# Reading an antibody interface on a monooxygenase

The target is a monooxygenase from Actinomycetes. Its binding site spans several strands, neighboring loops and a short stretch of helix, with acidic and basic side chains beside an uncharged patch.

Target sequence: MAEIPIPSREFRRVLGGFASGVTVITAMVDGVPVGMTCQSFFSLSLDPPLVAFSPSRRSASYPLIRQSGSFCVNILEASQQALCEQFSRTGTDKWKGVSWTTGVTGSPLLEGALASIDCRLDQELETGDHYLTIGRVVELDAVEGREPLLFFNGGYERLCSTAA

Starting antibody Fv: VH: QVQLVQSGAEVKKPGSSVKVSCKASGYTFTRDFIHWVRQAPGQGLEWMGIINPFNGNIYYNQRFKGRVTITADESTSTAYMELSSLRSEDTAVYYCARNNVEEGITDYWGQGTLVTVSS VL: DIVMTQTPLSLSVTPGQPASISCRSSQSLPGNRAIKRLHWYLQKPGQSPQLLIYKASNRASGVPDRFSGSGSGTDFTLKISRVEAEDVGVYYCMQFVAQQTTFGQGTKLEIK

Backbone model:
């Protein structure tokens, strides 16, 4: 018995109500930095310390991240919308004008980010039209006082600073 | 037990090359990095470079750029350091050391390899 | 270039007395990164270096509690509360930042 398909527009409309942060996943391959914007990021485990993200199986960037065997999750800061959009494009120089340093795995840590989570690639599962990629956290840090770039209903948002 | 076992002492003439091996055991070779460090007689420790055996990424001390080549062979769990155009001041003990990536520390060292450069 | 400066370069200590070794980095690192990247090694005569203190203040396995480390930012200190004959050797601080490693010059500890 065939299932009734859920329209992609309806799927995105409903799931867009789940507000999230935004990340850029970065890695180093043969001395060349690679990166991709990723919204589907979450914490997975405290012991061992694990995080996960869900790249598309069609991503041009993810195979390079896999090849590296390590990556950094850069949680973006409220003013970094342009950086987010830059890393989401295809066929461009994603690293033009980007400032970064390297973490303990050799993965790029993006300047200005709210937080960095430096990982070894631990597991990868195939899940529909995406992978589920699990990272074992080896170092993490966050900058106190920075606020997140948020994504909600297909648009970028910021935290509200007004009390009720 | 983590062990790093290095090749034996060598005597070399000026202008030649030396290649020191470092065989790792007791851990998954590709999970951690390998440093190379040297120590001239009566001198301090001098870092030469580091390799990630998983992907082959290498970072060198710029003081050795062009003279040092660091490699790794996953099939034998062995790292190598080759120093070319040897001079008398390259006489030193050469160490390999494991950088434990998950702990973020360099925790195990090889026994050292004496390289003597003399005419 | 990052420079790690140790002081003093040589110590001569009566057994049972305290010793203190300073290490200063020429590079300031943001947040707690400096602490996470600063380590101390002891090289006993005729031996390879061995890890003594990691991440500024944590003793490696088997290291006696008379050894302690402290510091932050660019300034770090290794202390030995009561020096014993087995503590003879050269002490190095080391920083690992951006896949680069820098050692201090070493501090030779001798017994009077």
């Amino acid at each position: 018995m065939a299932e009734i398909p859920i329209p992609s527009r309806e799927f995105r409309r409903v799931l867009g109500g789940f507000a999230s942060g935004v990340t850029v996943i970065t890695a180093m391959v043969d001395g060349v930095p690679v990166g991709m914007t990723c919204q589907s990021f979450f914490s997975l485990s405290l012991d061992p310390p694990l995080v996960a993200f869900s790249p598309s199986r069609r991503s041009a960037s993810y195979p390079l991240i896999r090849q590296s065997g390590s990556f950094c999750v850069n949680i973006l800061e409220a003013s970094q919308q342009a950086l987010c959009e830059q890393f989401s494009r295809t066929g461009t120089d994603k690293w033009k004008g980007v400032s970064w340093t390297t973490g303990v795995t050799g993965s790029p840590l993006l300047e200005g980010a709210l937080a960095s989570i430096d990982c070894r690639l631990d597991q990868e599962l195939e899940t529909g039209d995406h992978y589920l990629t699990i990272g074992r956290v080896v170092e993490l840090d966050a900058v106190e006082g920075r606020e997140p770039l948020l994504f909600f209903n297909g648009g970028y948002e910021r935290l509200c600073s007004t009390a009720a | 037990q983590v062990q790093l076992v290095q090749s034996g002492a060598e005597v070399k003439k000026p202008g030649s090359s030396v290649k020191v091996s470092c065989k790792a055991s007791g851990y998954t070779f590709t999970r951690d990095f390998i440093h190379w460090v040297r120590q001239a007689p009566g001198q301090g420790l001098e870092w030469m470079g580091i390799i990630n055996p998983f992907n082959g990424n290498i970072y060198y001390n710029q003081r050795f750029k062009g003279r040092v080549t660091i490699t790794a062979d996953e099939s034998t769990s062995t790292a190598y350091m080759e120093l070319s155009s040897l001079r008398s001041e390259d006489t030193a003990v050469y160490y390999c050391a494991r950088n434990n990536v998950e702990e973020g520390i360099t925790d195990y060292w090889g026994q050292g390899t004496l390289v003597t450069v003399s005419s | 270039d990052i420079v790690m400066t140790q002081t003093p370069l040589s110590l001569s200590v009566t057994p049972g007395q305290p010793a203190s070794i300073s290490c200063r980095s020429s590079q300031s690192l943001p947040g707690n990164r400096a602490i996470k990247r600063l380590h101390w090694y002891l090289q006993k005569p005729g031996q390879s270096p061995q890890l003594l203190i990691y991440k500024a203040s944590n003793r490696a396995s088997g290291v006696p509690d008379r050894f302690s480390g402290s510091g932050s930012g660019t300034d770090f200190t290794l202390k030995i509360s009561r020096v014993e004959a087995e503590d003879v050797g050269v002490y190095y601080c080391m920083q690992f930042v951006a896949q680069q490693t820098t050692f201090g010059q070493g501090t030779k500890l001798e017994i009077k």

Antibody residues are labelled heavy or light and numbered sequentially along each chain. Every structure and binding effect here is computed, not measured. Each round makes substitutions in the reference, the best design so far.

## The heavy CDR2 edge

Round 1. What happens with heavy Phe54→Asn and light Arg33→Ser? The phenylalanine rests against target Ser68 and Gly69, and the arginine forms a salt bridge with target Asp141.

Result: Predicted affinity is lower, so the starting design stays. No reliable pose emerges, though the smaller side chains may give up useful packing.

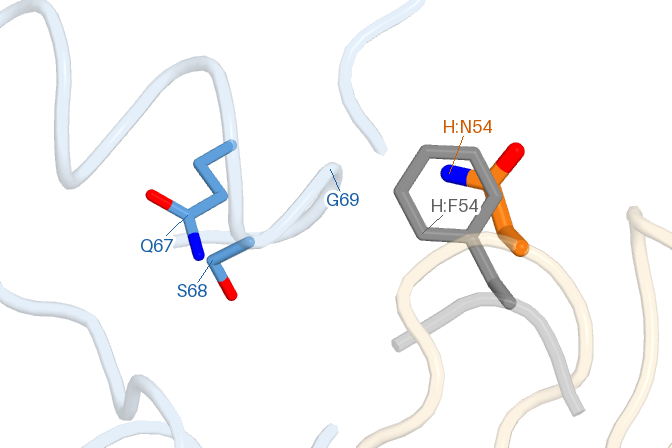
Heavy Phe54→Asn near target Ser68 and Gly69, with the old side chain gray, the new one orange and target residues blue. Here and below, any dashes link polar atoms that lie close in one sampled model; the text follows the consensus of the predictions, so the two can differ.

Round 2. How do heavy Phe54→Tyr and Asn55→Ser compare? Beside the Phe54 ring, Asn55 hydrogen-bonds to the backbone of target Ser68.

Result: The pair is predicted to impair binding and is dropped. The geometry is uncertain, but serine may be too short to keep that bond.

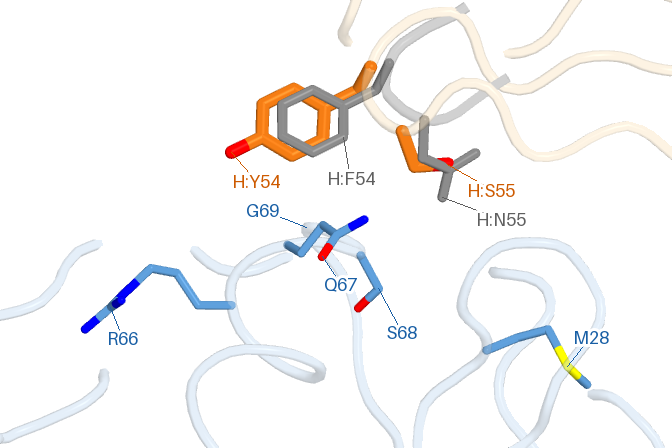
Heavy Phe54→Tyr and Asn55→Ser beside target Gln67, Ser68 and Gly69.

## The light loops and heavy CDR1

Round 3. What about light Arg33→Leu and Ala98→Pro? Arg33 pairs with target Asp141, while Ala98 only grazes target Thr101 and Thr102.

Result: This variant is predicted to bind far better and becomes the reference. Light Pro98 nestles against target Thr102, Gly103, Val104 and Gly106, although light Gln99 loses its contacts with the last three. Light Leu33 lies against target Asp141, which gains hydrogen bonds from light Asn32 and a salt bridge from light Lys36. Proline may stiffen its loop into a complementary shape, but either substitution could drive the gain.

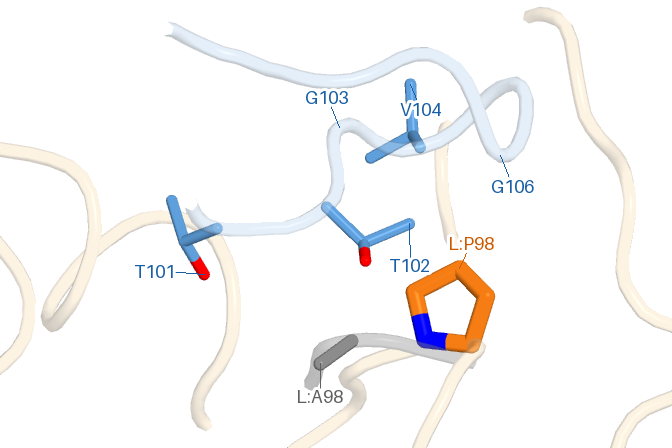
Light Ala98→Pro beside target Thr102, Gly103, Val104 and Gly106.

Round 4. What follows from heavy Arg31→Tyr and light Asn32→Leu? Arg31 touches target Arg120 despite their like charges and makes a backbone hydrogen bond to it. Asn32 hydrogen-bonds to target Asp141.

Result: The variant is far inferior by the score and is set aside. It has no dependable pose, but leucine's inability to form side-chain hydrogen bonds may contribute.

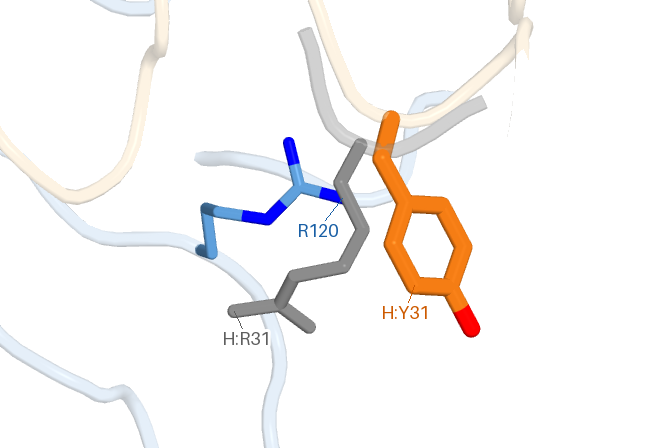
Heavy Arg31→Tyr beside target Arg120.

Round 5. How does the site respond to heavy Val101→Asp and light Gln99→Met? The original residues sit against target Thr105 and Thr102, respectively.

Result: Predicted affinity is much lower, and the reference stands. The complex cannot be modelled confidently. Burying a charge where valine sat is one plausible cost.

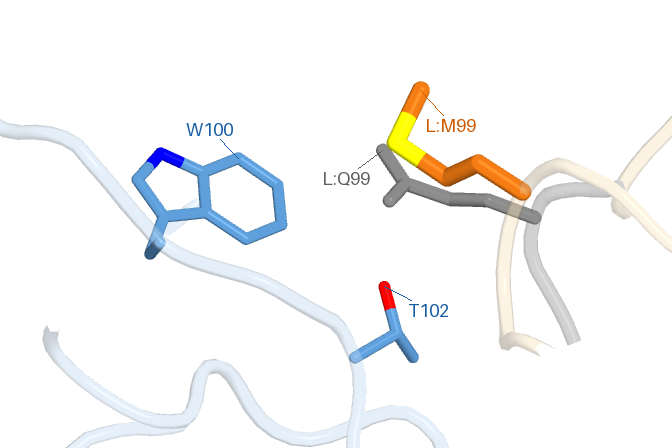
Light Gln99→Met, overlaid on the reference pose, near target Trp100 and Thr102.

## Heavy CDR3 and the basic patch

Round 6. What do heavy Arg31→Glu, heavy Asn100→Pro and light Gln99→Ser do together? Arg31 contacts target Arg120, Asn100 has no consistent target partner, and Gln99 touches target Thr102.

Result: They are expected to reduce affinity sharply and are not kept. No clear pose is available. Glutamate should suit a nearby arginine, so suspicion falls on proline, which could distort heavy CDR3.

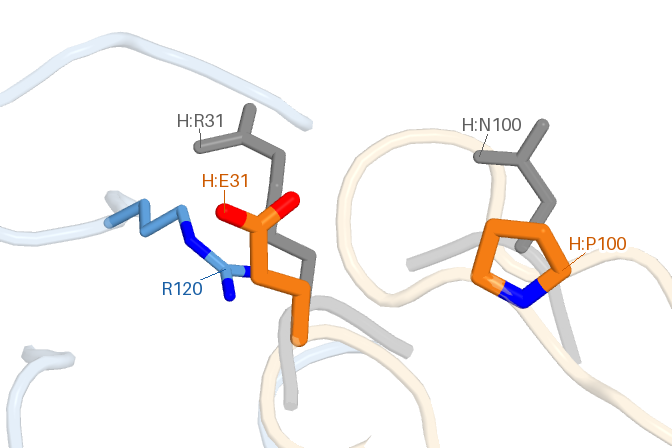
Heavy Arg31→Glu and Asn100→Pro with target Arg120.

Round 7. How do heavy Glu102→Ile and Gly104→Val fare? Glu102 forms a salt bridge with target Arg136 and touches target Val138, while Gly104 just brushes target Val104.

Result: The variant is predicted to bind worse, leaving the reference unchanged. The isoleucine meets target Arg120 and Arg136, and the new valine meets target Val104 and Val138. This packing apparently fails to repay the lost salt bridge and the packing lost by heavy Arg31 and Val101.

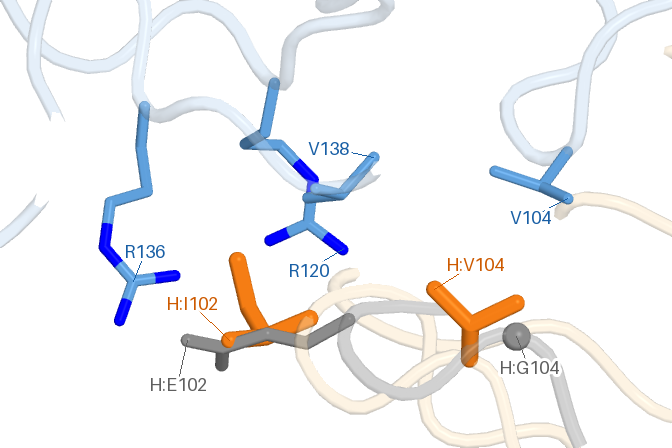
Heavy Glu102→Ile and Gly104→Val among target Val104, Arg120, Arg136 and Val138.

Round 8. What is the effect of heavy Arg31→Ile and Phe33→Leu? Arg31 lies against target Arg120, and Phe33 against target Thr105.

Result: The pair is predicted to impair binding greatly and is discarded. Leucine may cover the threonine less well than a flat ring, though no trustworthy pose confirms this.

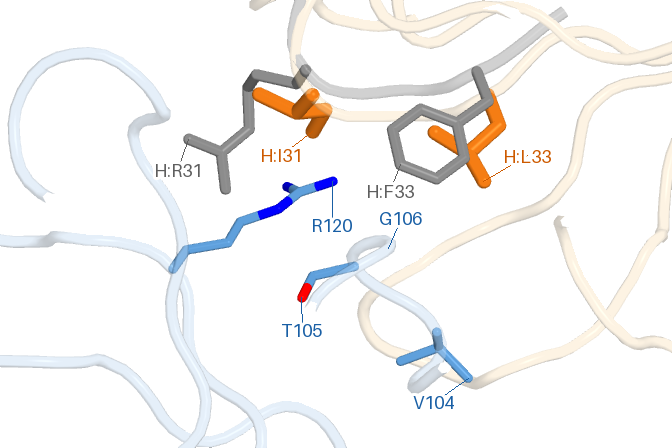
Heavy Arg31→Ile and Phe33→Leu near target Thr105 and Arg120.

## Hydrogen bonds around the rim

Round 9. What comes of heavy Arg31→Trp, Asn57→Val and Gly104→Phe? Arg31 contacts target Arg120, Asn57 bonds to the backbone of target Met28 and Asp30, and Gly104 skims target Val104.

Result: Predicted affinity is far lower, so none is retained. Placement is uncertain. Valine cannot make asparagine's side-chain bonds, and the two large rings may crowd the interface.

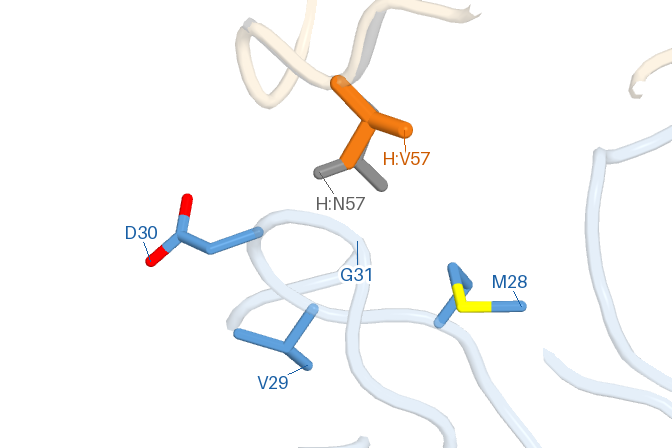
Heavy Asn57→Val, overlaid on the reference pose, near target Met28 through Gly31.

Round 10. What about heavy Phe33→Tyr, Asn55→Pro and Tyr59→Phe? Their present partners on the target are Thr105, the Ser68 backbone and Met28, respectively.

Result: By the score, this set is far inferior, and it is dropped. No convincing pose explains why, but proline removes a hydrogen-bond donor and may bend the loop.

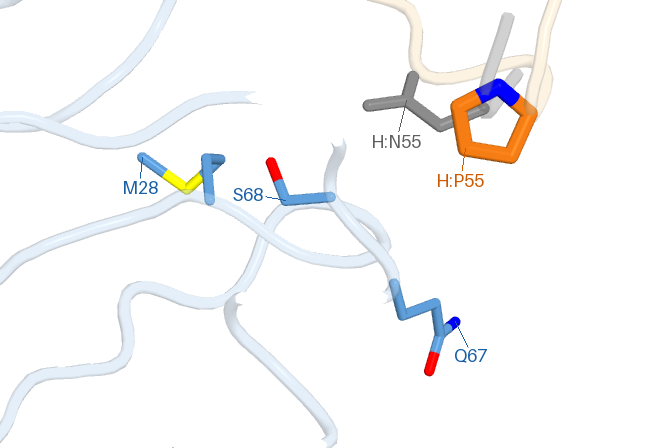
Heavy Asn55→Pro, overlaid on the reference pose, near target Met28, Gln67 and Ser68.

Round 11. How do heavy Val101→Ile, light Gly31→Phe and light Asn32→Ser compare? Val101 touches target Thr105, Gly31 grazes target Asp141 and Val143, and Asn32 bonds to Asp141.

Result: The combination is expected to reduce affinity, and the reference holds. The isoleucine keeps its Thr105 contact, and heavy Glu102 gains a salt bridge to target Arg120, but the phenylalanine finds no lasting partner. The serine still bonds to target Asp141, though the backbone bond and light Leu33's packing there disappear. A looser grip on that aspartate may explain the loss.

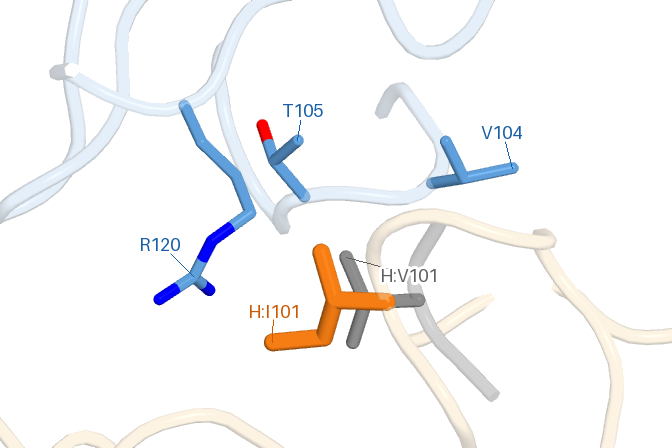
Heavy Val101→Ile near target Val104, Thr105 and Arg120.

Round 12. What happens with heavy Asn55→His and Tyr59→Met? Asn55 bonds to the target Ser68 backbone, and Tyr59 leans on target Met28.

Result: The variant is predicted to bind much worse and is left behind. Its pose is unresolved, but both a compact amide and an aromatic ring may matter here.

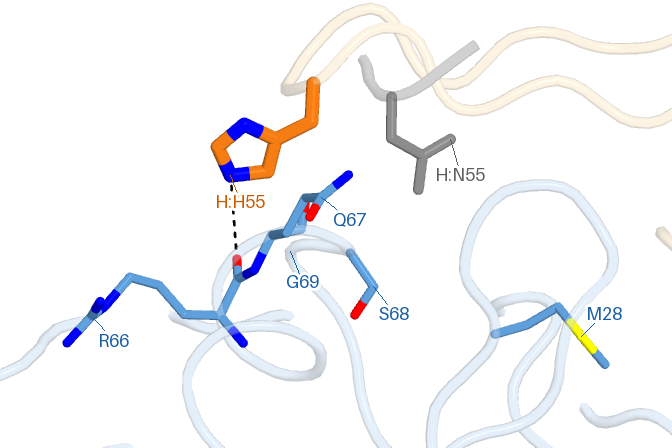
Heavy Asn55→His near target Met28, Gln67 and Ser68.

Round 13. Where do heavy Asp32→Arg and light Asn32→Tyr lead? The aspartate makes marginal contact with target Arg120, while the asparagine bonds to target Asp141.

Result: Predicted affinity is much lower, and neither is kept. With no reliable pose, repulsion from Arg120 and crowding at Asp141 remain conjectures.

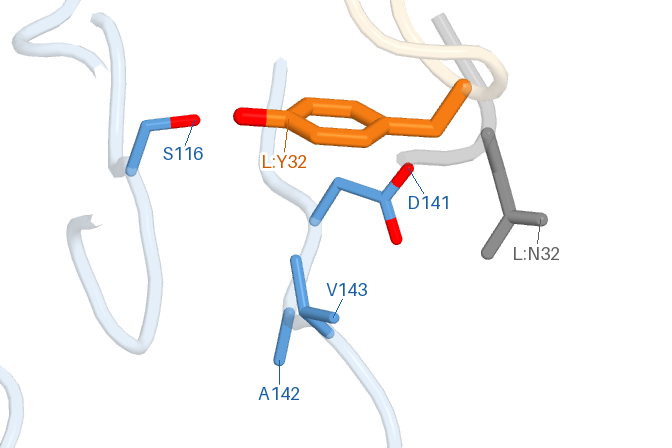
Light Asn32→Tyr near target Asp141, Ala142 and Val143.

## The target arginines and light CDR3

Round 14. What do heavy Glu102→Asp and light Val97→Leu change? Glu102 pairs with target Arg136 and touches target Val138, while Val97 scarcely reaches target Thr102.

Result: The pair is predicted to improve binding, making this the reference. Heavy Asp102 forms a salt bridge with target Arg120, which heavy Val101 now also touches. Light Leu97 stays peripheral, while light Gln99 gains a hydrogen bond to target Thr101. The shorter acid may fit the basic patch better, although its effect is not isolated.

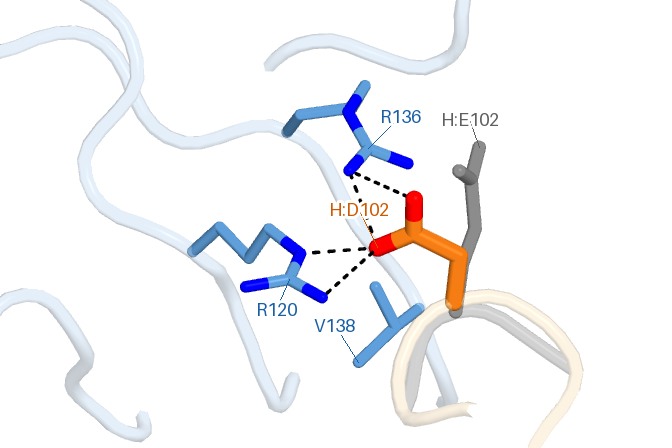
Heavy Glu102→Asp among target Arg120, Arg136 and Val138.

Round 15. How do heavy Arg31→Glu, light Phe96→Tyr and light Gln99→Ser fare? Arg31 sits against target Arg120, Phe96 rests on target Val104, and Gln99 bonds to target Thr101 and Thr102.

Result: The variant is superior by the score, and all three are kept. Heavy Glu31 preserves the backbone bond to target Arg120 without the like charge. Light Ser99 hydrogen-bonds to target Thr102, while light Tyr96 only brushes target Val104. Heavy Tyr59 gains contacts with target Met28, Thr102 and Gly106, though heavy Phe54 and light Arg37 lose some packing.

Reduced repulsion and a closer fit at Thr102 are plausible reasons. Two of these substitutions also appear in round 6, which points to heavy Asn100→Pro as the problem there, although the backgrounds differ.

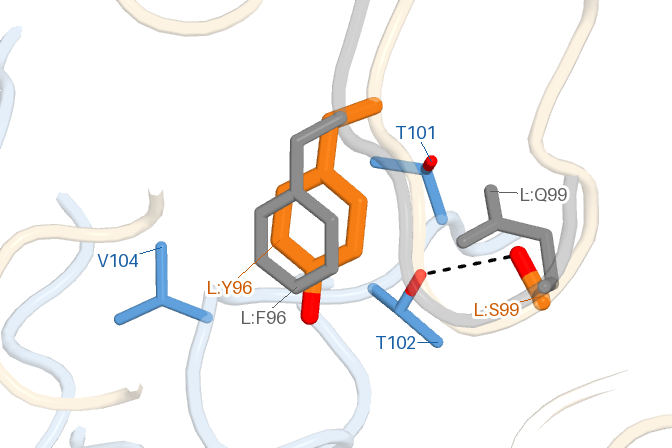
Light Gln99→Ser and Phe96→Tyr beside target Thr101, Thr102 and Val104.

## The whole interface

The round 15 design is the best overall and is predicted to bind far better than the start. It carries heavy Arg31→Glu and Glu102→Asp, plus light Arg33→Leu, Phe96→Tyr, Val97→Leu, Ala98→Pro and Gln99→Ser.

Final sequence: VH: QVQLVQSGAEVKKPGSSVKVSCKASGYTFTEDFIHWVRQAPGQGLEWMGIINPFNGNIYYNQRFKGRVTITADESTSTAYMELSSLRSEDTAVYYCARNNVDEGITDYWGQGTLVTVSS VL: DIVMTQTPLSLSVTPGQPASISCRSSQSLPGNLAIKRLHWYLQKPGQSPQLLIYKASNRASGVPDRFSGSGSGTDFTLKISRVEAEDVGVYYCMQYLPSQTTFGQGTKLEIK

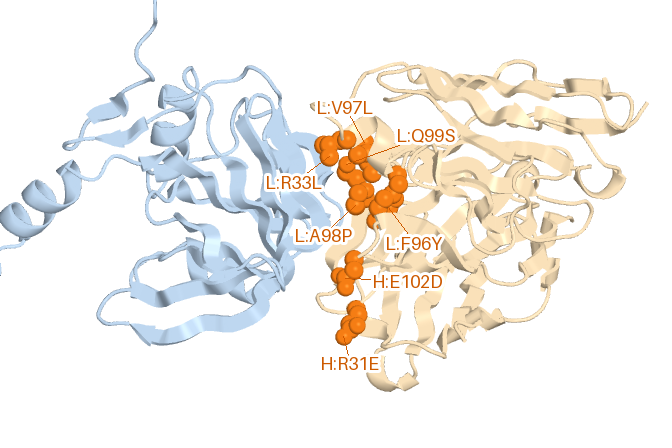
The final complex, with the target pale blue, the antibody pale orange and side chains that differ from the start as orange spheres.

The predictions favor complementary charges on either side of a closely packed center. An acid at heavy 102 meets target Arg120 and Arg136 in the final model, while light Lys36 and Arg37 pair with target Asp141 and Glu139. Between them, target Thr102 through Gly106 suits proline at light 98, a small hydrogen-bonding residue at light 99, and nonpolar side chains at heavy 33 and 101. At the rim, the favored designs keep asparagines at heavy 55, heavy 57 and light 32, and aromatic rings at heavy 54 and 59.

Because substitutions come in groups, individual penalties are inferred. Still, the predictions argue against replacing those asparagines, trading the heavy 102 acid for a hydrophobe, adding positive charge near target Arg120, or placing proline at heavy 100 or an acid at heavy 101.